The target is a hemerythrin domain-containing protein from Actinomycetota: MPTNSELIALIGKFESEHVEVREALAKIDAGVAARDEAAVRSALADSNTVLVSGLDEHSSAEDDVLFPGVASLLGQGMLDVFVEEHVRILALRNQIYASMEKGVPDYEGCSDFSELLSSHIDREDSMLFPAARGMLSD

The starting binder is a nanobody (VHH) of 115 residues: QVQLQESGGGLVQPGGSLRLSCAASGSISSIDYMGWYRQPPGKQREWVATIFRSGNIIYADSVKGRFAISRDNAKNTVYLQMNDLKPEDTAVYYCNAFKDNAYSWGQGTQVTVSS

The predicted pose of the binder on its target:
Amino acid sequence: MPTNSELIALIGKFESEHVEVREALAKIDAGVAARDEAAVRSALADSNTVLVSGLDEHSSAEDDVLFPGVASLLGQGMLDVFVEEHVRILALRNQIYASMEKGVPDYEGCSDFSELLSSHIDREDSMLFPAARGMLSD
Amino acid sequence: QVQLQESGGGLVQPGGSLRLSCAASGSISSIDYMGWYRQPPGKQREWVATIFRSGNIIYADSVKGRFAISRDNAKNTVYLQMNDLKPEDTAVYYCNAFKDNAYSWGQGTQVTVSS
């Protein structure tokens, strides 16, 4: 079982990873706004590590380590919302990468993915993580 | 805050069809996304389908090809057409909406698939 100190360190790691995710989403958003297929393709290819294996590892560490570690403190109902969002985020990620693999940019899918993921990490950074830190430090 | 009301649940035989409706109290064109979830007996709630403001749609793997989510903006209603129903589809089905960084949930409608 992780200690409170280990859980606090994990939150810091996730906040750092969110910076990388936002940078990746900004590149995708720019390509979508320009309706520039080559820019979207390049953004998805350049962001592959962050948005594929990185996002899988990040969401799994949240679902399997952080959220169980703080569930008694924050309430399972609130955490279930974020867990369910992970499922939809990964489904959208798979959809946009599959479409790009077929050579057809999914501009609406990319926009929906960016909007959902941005809202998700914004709420983690502004609400969930500060609340978890507060409870873990007390 | 969006008020949501589900309807259309009931008892159906395996292989049958049902159409669920989710009426919203306000305009759904300003809602970021709406979706369907279900809670099987004795299990946690699980995601079924989402429709985004853009009209983009995603489904859980377990219902892909059998269920279809849709919306009618003029009626402020989201639908879930459920075909080829199986006993494992038995659950209370909930509609939700995400707007202004918050979720609103309906009260749920029971779907029972039994021979």

The site is a helical surface of the target, where Val81, Val87, Leu92 and Leu116 lie among acidic residues such as Glu85, Asp112 and Glu115 and the basic Arg88 and Arg123. The nanobody meets it with all three CDR loops and with Tyr37 and Trp47 of its framework. Residues are numbered sequentially along each chain, not by an antibody scheme.

All structures and outcomes here are computed predictions, untested by experiment. Each round makes one swap in the parent sequence, the best design up to that point.

## Round 1: Position 57

The first swap is isoleucine 57 to lysine, at a CDR2 position that only grazes the target's Gln95. Predicted affinity is essentially unchanged, and the parent sequence stays. Lys57 grazes Gln95 too, so this side chain probably contributes little. Elsewhere, binder Thr50 gains contact with target Arg88, while binder Asn101 loses its hydrogen bond to target Ser119.

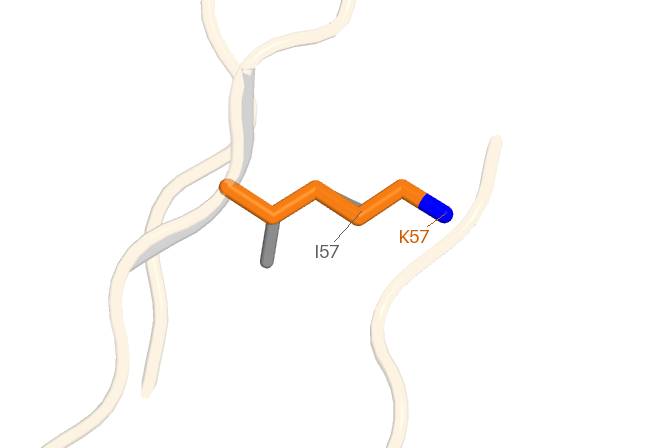
Isoleucine 57 to lysine, with the old side chain gray and the new one orange; target residues, blue in close-ups, are too distant to appear here. Each close-up shows one of several predicted models, with close polar atoms joined by dashes; only those that persist from model to model count as bonds in the text.

## Round 2: Position 103

Tyr103 in CDR3 rests against the target's Val81 and Glu85 and hydrogen bonds to Glu85 and Arg88. Swapping tyrosine 103 to histidine is strongly disfavored by the calculation. The variant cannot be placed reliably on the target, but a likely explanation is that the smaller ring falls short of tyrosine's polar partners.

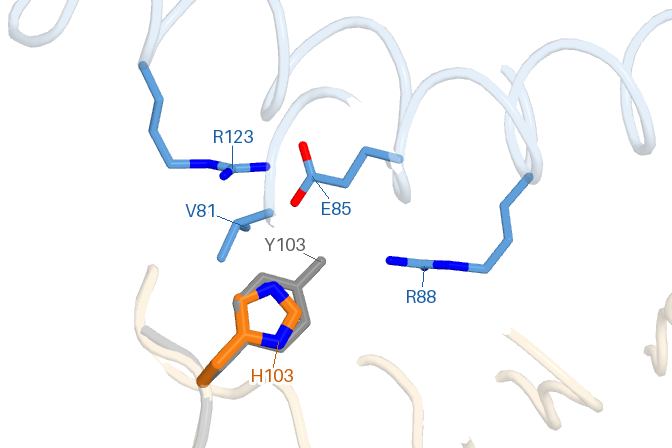
Tyrosine 103 to histidine, overlaid on the parent's pose, with target Val81, Glu85, Arg88 and Arg123.

## Round 3: Position 54

Serine 54 to tyrosine replaces a CDR2 residue that hydrogen bonds to the target's Asp112. The variant is predicted to bind more weakly, and its placement is uncertain. Tyrosine also has a hydroxyl, but probably holds it too far from the backbone to serve the same carboxylate.

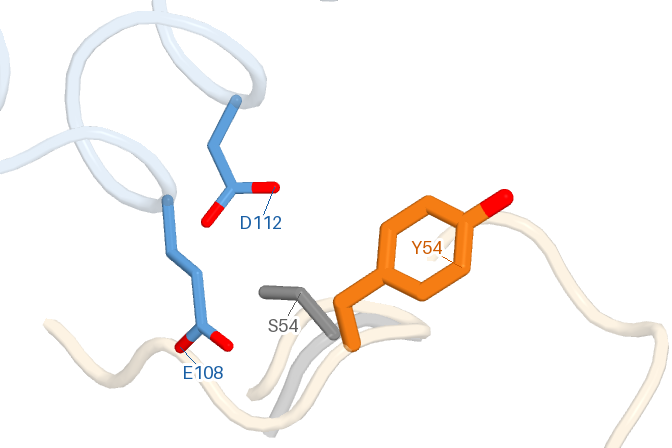
Serine 54 to tyrosine, overlaid on the parent's pose, with target Glu108 and Asp112.

## Round 4: Position 98

In CDR3, Phe98 lies against the target's Arg123. Changing phenylalanine 98 to tryptophan is expected to reduce affinity sharply. No dependable arrangement of the complex emerges. Aromatic rings generally pair well with arginine, so the difficulty may be the size and shape of the indole.

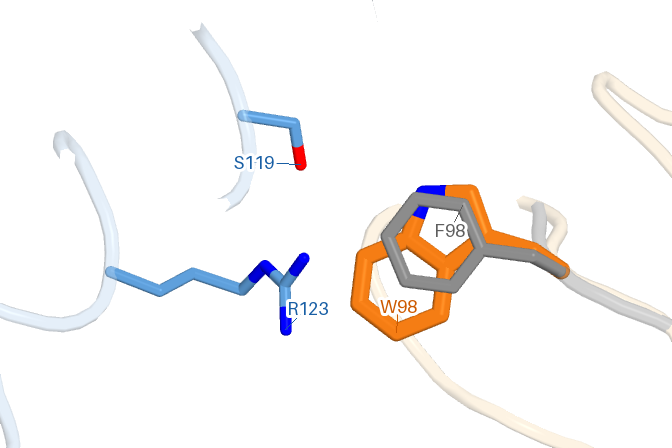
Phenylalanine 98 to tryptophan, overlaid on the parent's pose, with target Ser119 and Arg123.

## Round 5: Position 58

Isoleucine 58 to asparagine alters a CDR2 side chain that nestles against the target's Arg88 and Leu92. The swap is computed to be highly unfavorable, and the new contacts are unresolved. A polar amide is presumably a poor partner for leucine and the hydrocarbon stem of arginine.

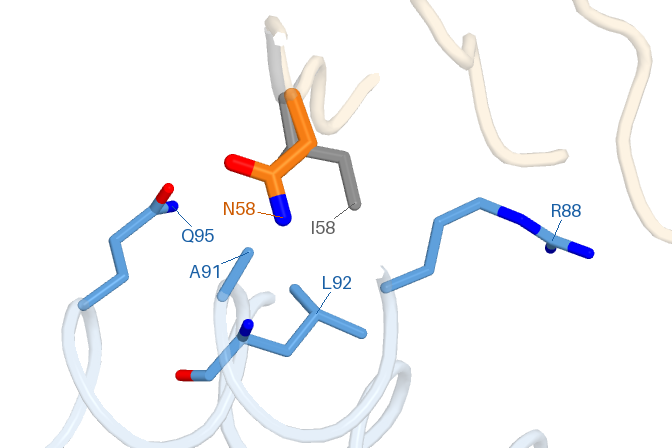
Isoleucine 58 to asparagine, overlaid on the parent's pose, with target Arg88, Ala91, Leu92 and Gln95.

## Round 6: Position 56

Asn56 in CDR2 links the target's Gln95 and Asp112 through hydrogen bonds. The calculation disfavors asparagine 56 to glutamine and leaves the binding geometry in doubt. The amide is retained, but an extra methylene may carry it out of register with its partners.

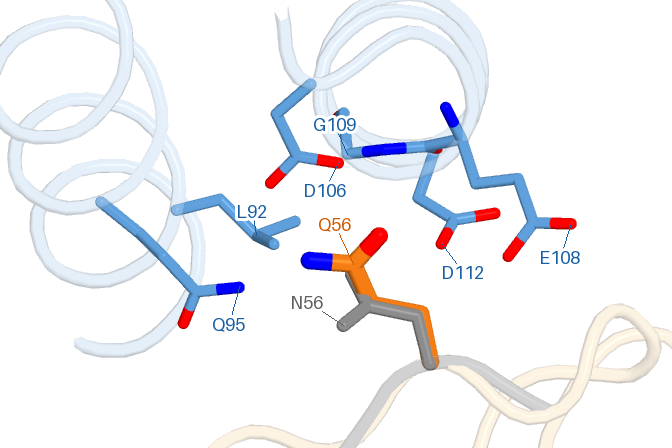
Asparagine 56 to glutamine, overlaid on the parent's pose, with target residues including Leu92, Gln95 and Asp112.

## Round 7: Position 103

Tyrosine 103 to leucine returns to the CDR3 residue that engages the target's Val81, Glu85 and Arg88. Much weaker binding is predicted, without a trustworthy structure. Leucine might still cover Val81, but its side chain cannot hydrogen bond to the charged pair, which probably accounts for part of the loss.

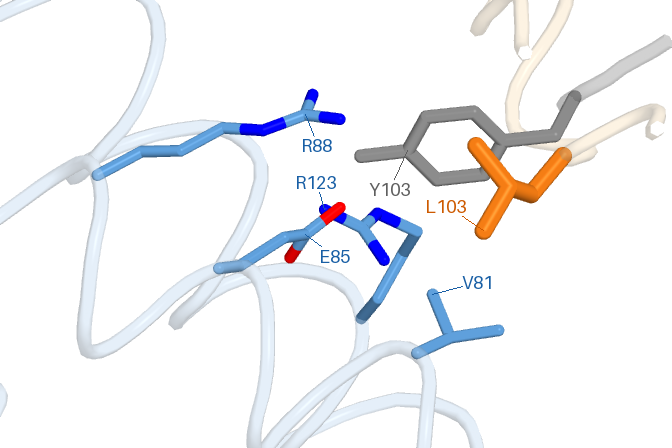
Tyrosine 103 to leucine, with target Val81, Glu85, Arg88 and Arg123.

## Round 8: Position 33

Tyr33 in CDR1 leans on the target's Arg88 and Leu116. Swapping tyrosine 33 to phenylalanine is expected to reduce affinity. The variant has no well-defined placement, and the parent's contacts do not explain the result, since the deleted hydroxyl has no evident hydrogen bond to the target.

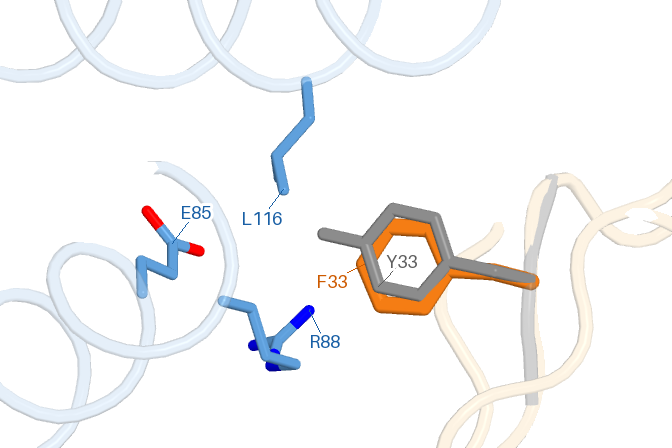
Tyrosine 33 to phenylalanine, overlaid on the parent's pose, with target Glu85, Arg88 and Leu116.

## Round 9: Position 103

Tyrosine 103 to arginine puts a positive charge where the ring meets the target's Val81, Glu85 and Arg88. This is computed to be very unfavorable, and the binder's position becomes unclear. Although arginine could pair with Glu85, it may be repelled by Arg88, and it lacks the ring's rigid shape.

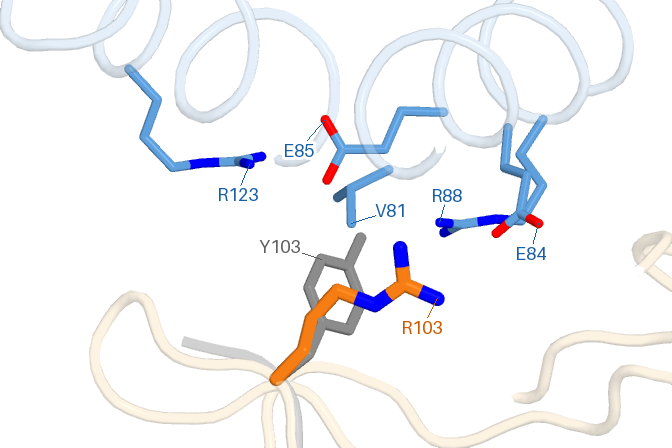
Tyrosine 103 to arginine, overlaid on the parent's pose, with target Val81, Glu84, Glu85, Arg88 and Arg123.

## Round 10: Position 98

Phenylalanine 98 to tyrosine adds a hydroxyl to the CDR3 ring beside the target's Arg123. The variant is predicted to bind more weakly. Its contacts cannot be assigned with confidence, but together with the tryptophan result, this suggests little tolerance for anything larger than phenylalanine.

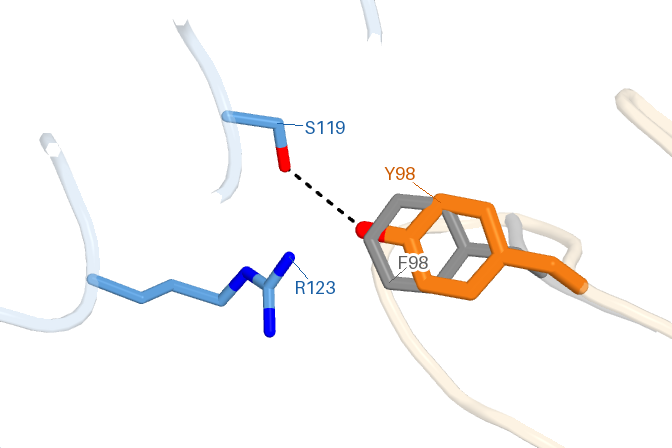
Phenylalanine 98 to tyrosine, with target Ser119 and Arg123.

## Round 11: Position 103

Tyrosine 103 to phenylalanine keeps the ring that covers the target's Val81 and removes the hydroxyl available to Glu85 and Arg88. The swap is disfavored by the calculation, though less severely than the earlier ones here. No reliable complex results, but the comparison suggests that ring and hydroxyl each contribute.

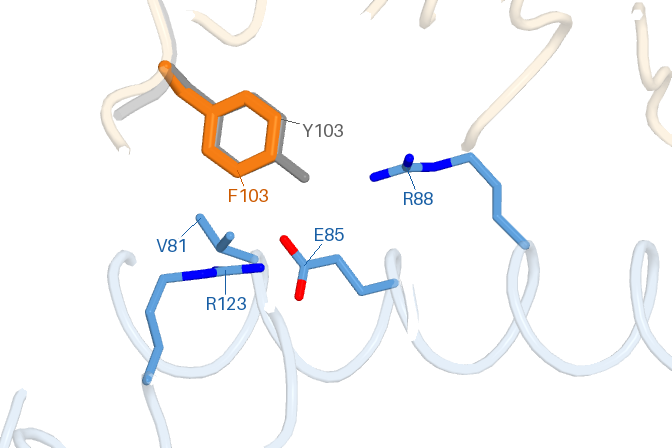
Tyrosine 103 to phenylalanine, overlaid on the parent's pose, with target Val81, Glu85, Arg88 and Arg123.

## Round 12: Position 32

Asp32 in CDR1 makes no consistent contact with the target. Changing aspartate 32 to glutamine is expected to enhance affinity greatly, and the variant becomes the parent sequence.

Gln32 just brushes the target's Glu115, and binder Trp47 gains contact with target Ala91. These additions seem modest for so large an effect. The likelier cause is removal of a negative charge near Glu115, since like charges repel even without touching.

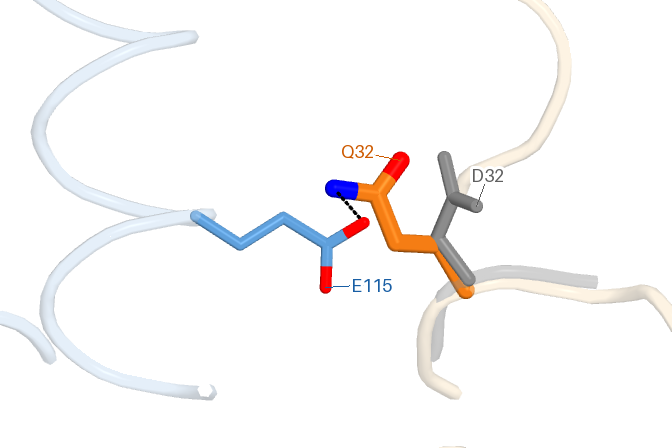
Aspartate 32 to glutamine, with target Glu115.

## Round 13: Position 103

In the new parent sequence, Tyr103 still engages the target's Val81, Glu85 and Arg88. With tyrosine 103 to glutamate, predicted binding is far weaker and the geometry is unsettled. A carboxylate could attract Arg88, but it probably sits uncomfortably near the target's Glu84 and Glu85 and cannot replace the ring's packing.

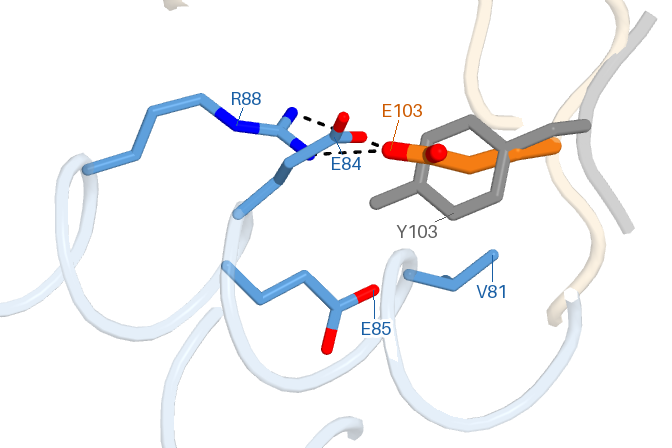
Tyrosine 103 to glutamate, with target Val81, Glu84, Glu85 and Arg88.

## Round 14: Position 33

Tyrosine 33 to serine removes the CDR1 ring that lies against the target's Arg88 and Leu116. The calculation favors the swap, and it joins Gln32 in the parent sequence.

Ser33 has only a glancing contact with Arg88, but the backbone of binder Ile57 gains a hydrogen bond to target Gln95. A small polar residue may let the nanobody settle more comfortably, whereas phenylalanine keeps the bulk and loses the polarity. That comparison is tentative, because the two swaps are made in different parents.

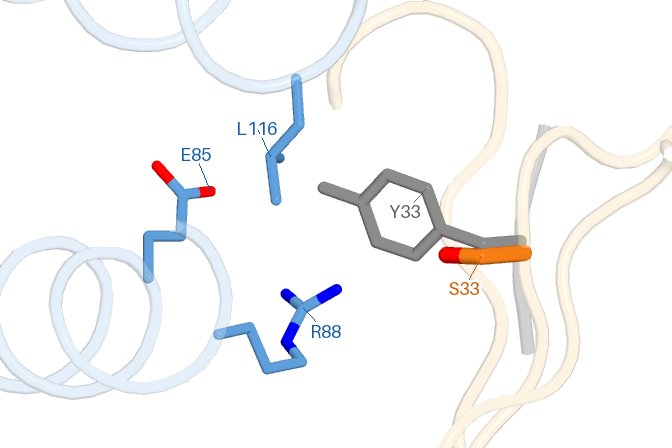
Tyrosine 33 to serine, with target Glu85, Arg88 and Leu116.

## Round 15: Position 58

Isoleucine 58 to valine trims one carbon from the CDR2 side chain touching the target's Arg88 and Leu92. A large reduction in affinity is expected. Val58 contacts Ala91 and Leu92 but no longer Arg88. The binder also loses the Ile57 backbone bond to Gln95 and the packing of Asn101 against Arg123, which suggests that isoleucine's full length helps seat the wider interface.

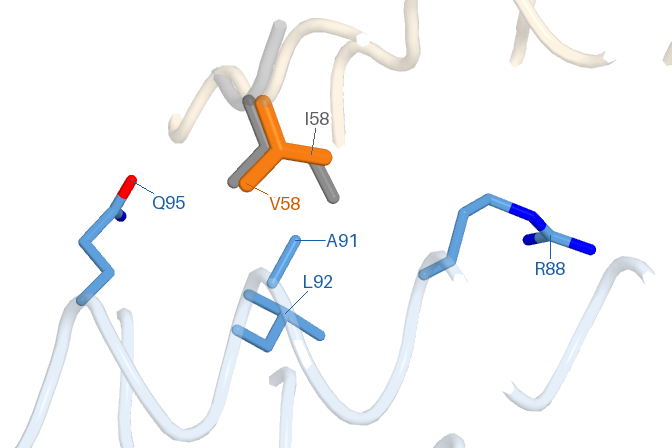
Isoleucine 58 to valine, with target Arg88, Ala91, Leu92 and Gln95.

## Round 16: Position 53

In the current parent sequence, Arg53 of CDR2 forms a salt bridge with the target's Glu115. Arginine 53 to tryptophan is computed to be strongly unfavorable. Trp53 finds no lasting partner, and the nanobody adopts a different pose. The charge pair probably helps orient the binder on this acidic patch.

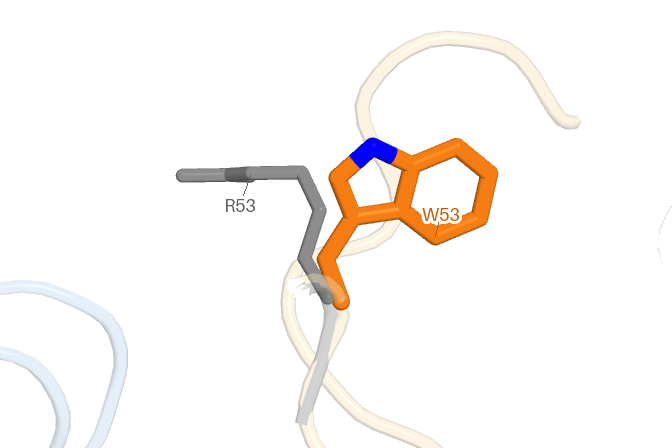
Arginine 53 to tryptophan, with the parent overlaid on the variant's pose and no target residue near enough to draw.

## Round 17: Position 32

Glutamine 32 to asparagine shortens the CDR1 amide, which now rests against the target's Glu115. The calculation shows no clear preference, so Gln32 stays. Asn32 touches Glu115 only lightly, supporting the idea that losing aspartate's charge matters more than making close contact.

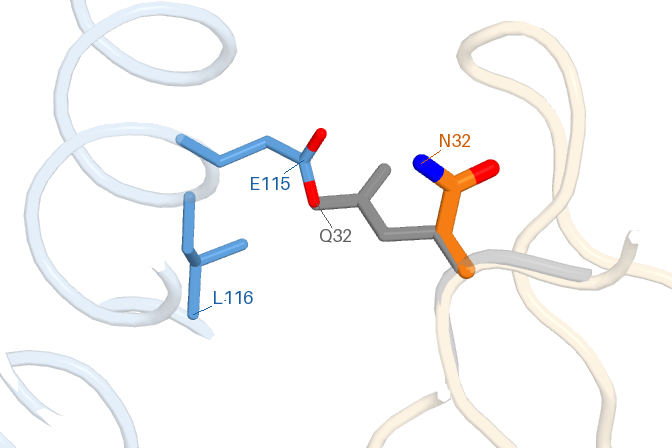
Glutamine 32 to asparagine, with target Glu115 and Leu116.

## Round 18: Position 98

Phenylalanine 98 to threonine exchanges the CDR3 ring on the target's Arg123 for a small, branched side chain. The variant is predicted to bind much more weakly. Thr98 holds no stable contact, and the nanobody shifts: its Gln32 and Arg53 lose their interactions with Glu115, and its Asn101 no longer lies against Arg123. With larger rings also disfavored, phenylalanine appears to fit this space particularly well.

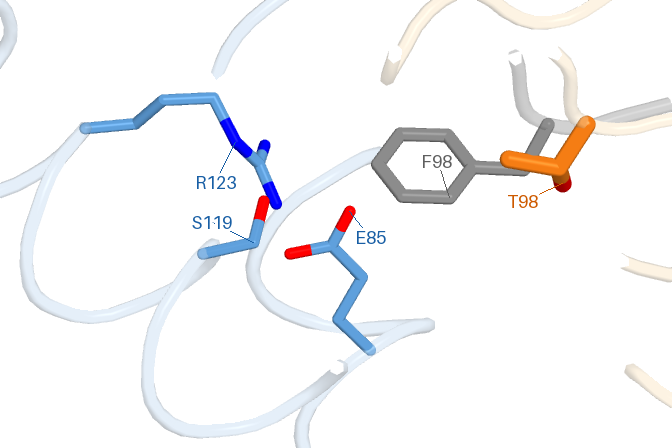
Phenylalanine 98 to threonine, with target Glu85, Ser119 and Arg123.

## The resulting design

The best design combines aspartate 32 to glutamine with tyrosine 33 to serine: QVQLQESGGGLVQPGGSLRLSCAASGSISSIQSMGWYRQPPGKQREWVATIFRSGNIIYADSVKGRFAISRDNAKNTVYLQMNDLKPEDTAVYYCNAFKDNAYSWGQGTQVTVSS

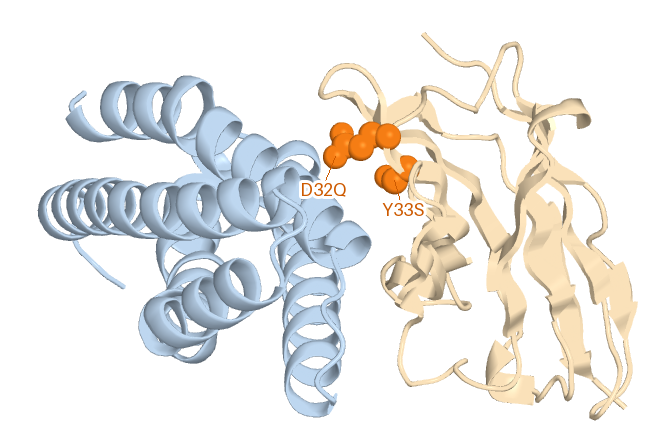
The whole final complex, with the target pale blue, the binder pale orange and the side chains changed from the start as orange spheres.

This design is predicted to bind far more tightly than the starting nanobody, and its interface is modelled with confidence. The target's Arg88 is central, surrounded by the binder's Tyr37, Trp47, Thr50, Ile58 and Tyr103, although the first three are never varied.

The predictions favor a binder with tyrosine at 103, offering a ring to Val81 and a hydroxyl to Glu85 and Arg88. They favor isoleucine at 58 to span Arg88 and Leu92, and phenylalanine at 98 against Arg123. Toward the target's Asp112 and Glu115, they favor the short hydrogen bonding side chains of Ser54 and Asn56, a positive Arg53 and a neutral amide at 32. Serine is preferred to tyrosine at 33, while position 57 contributes through its backbone.

The changes to avoid, by these predictions, are a negative charge at 32, added bulk at 54 or 56, and loss of the salt bridge at 53. At 58, 98 and 103, even the conservative swaps tried are expected to reduce affinity.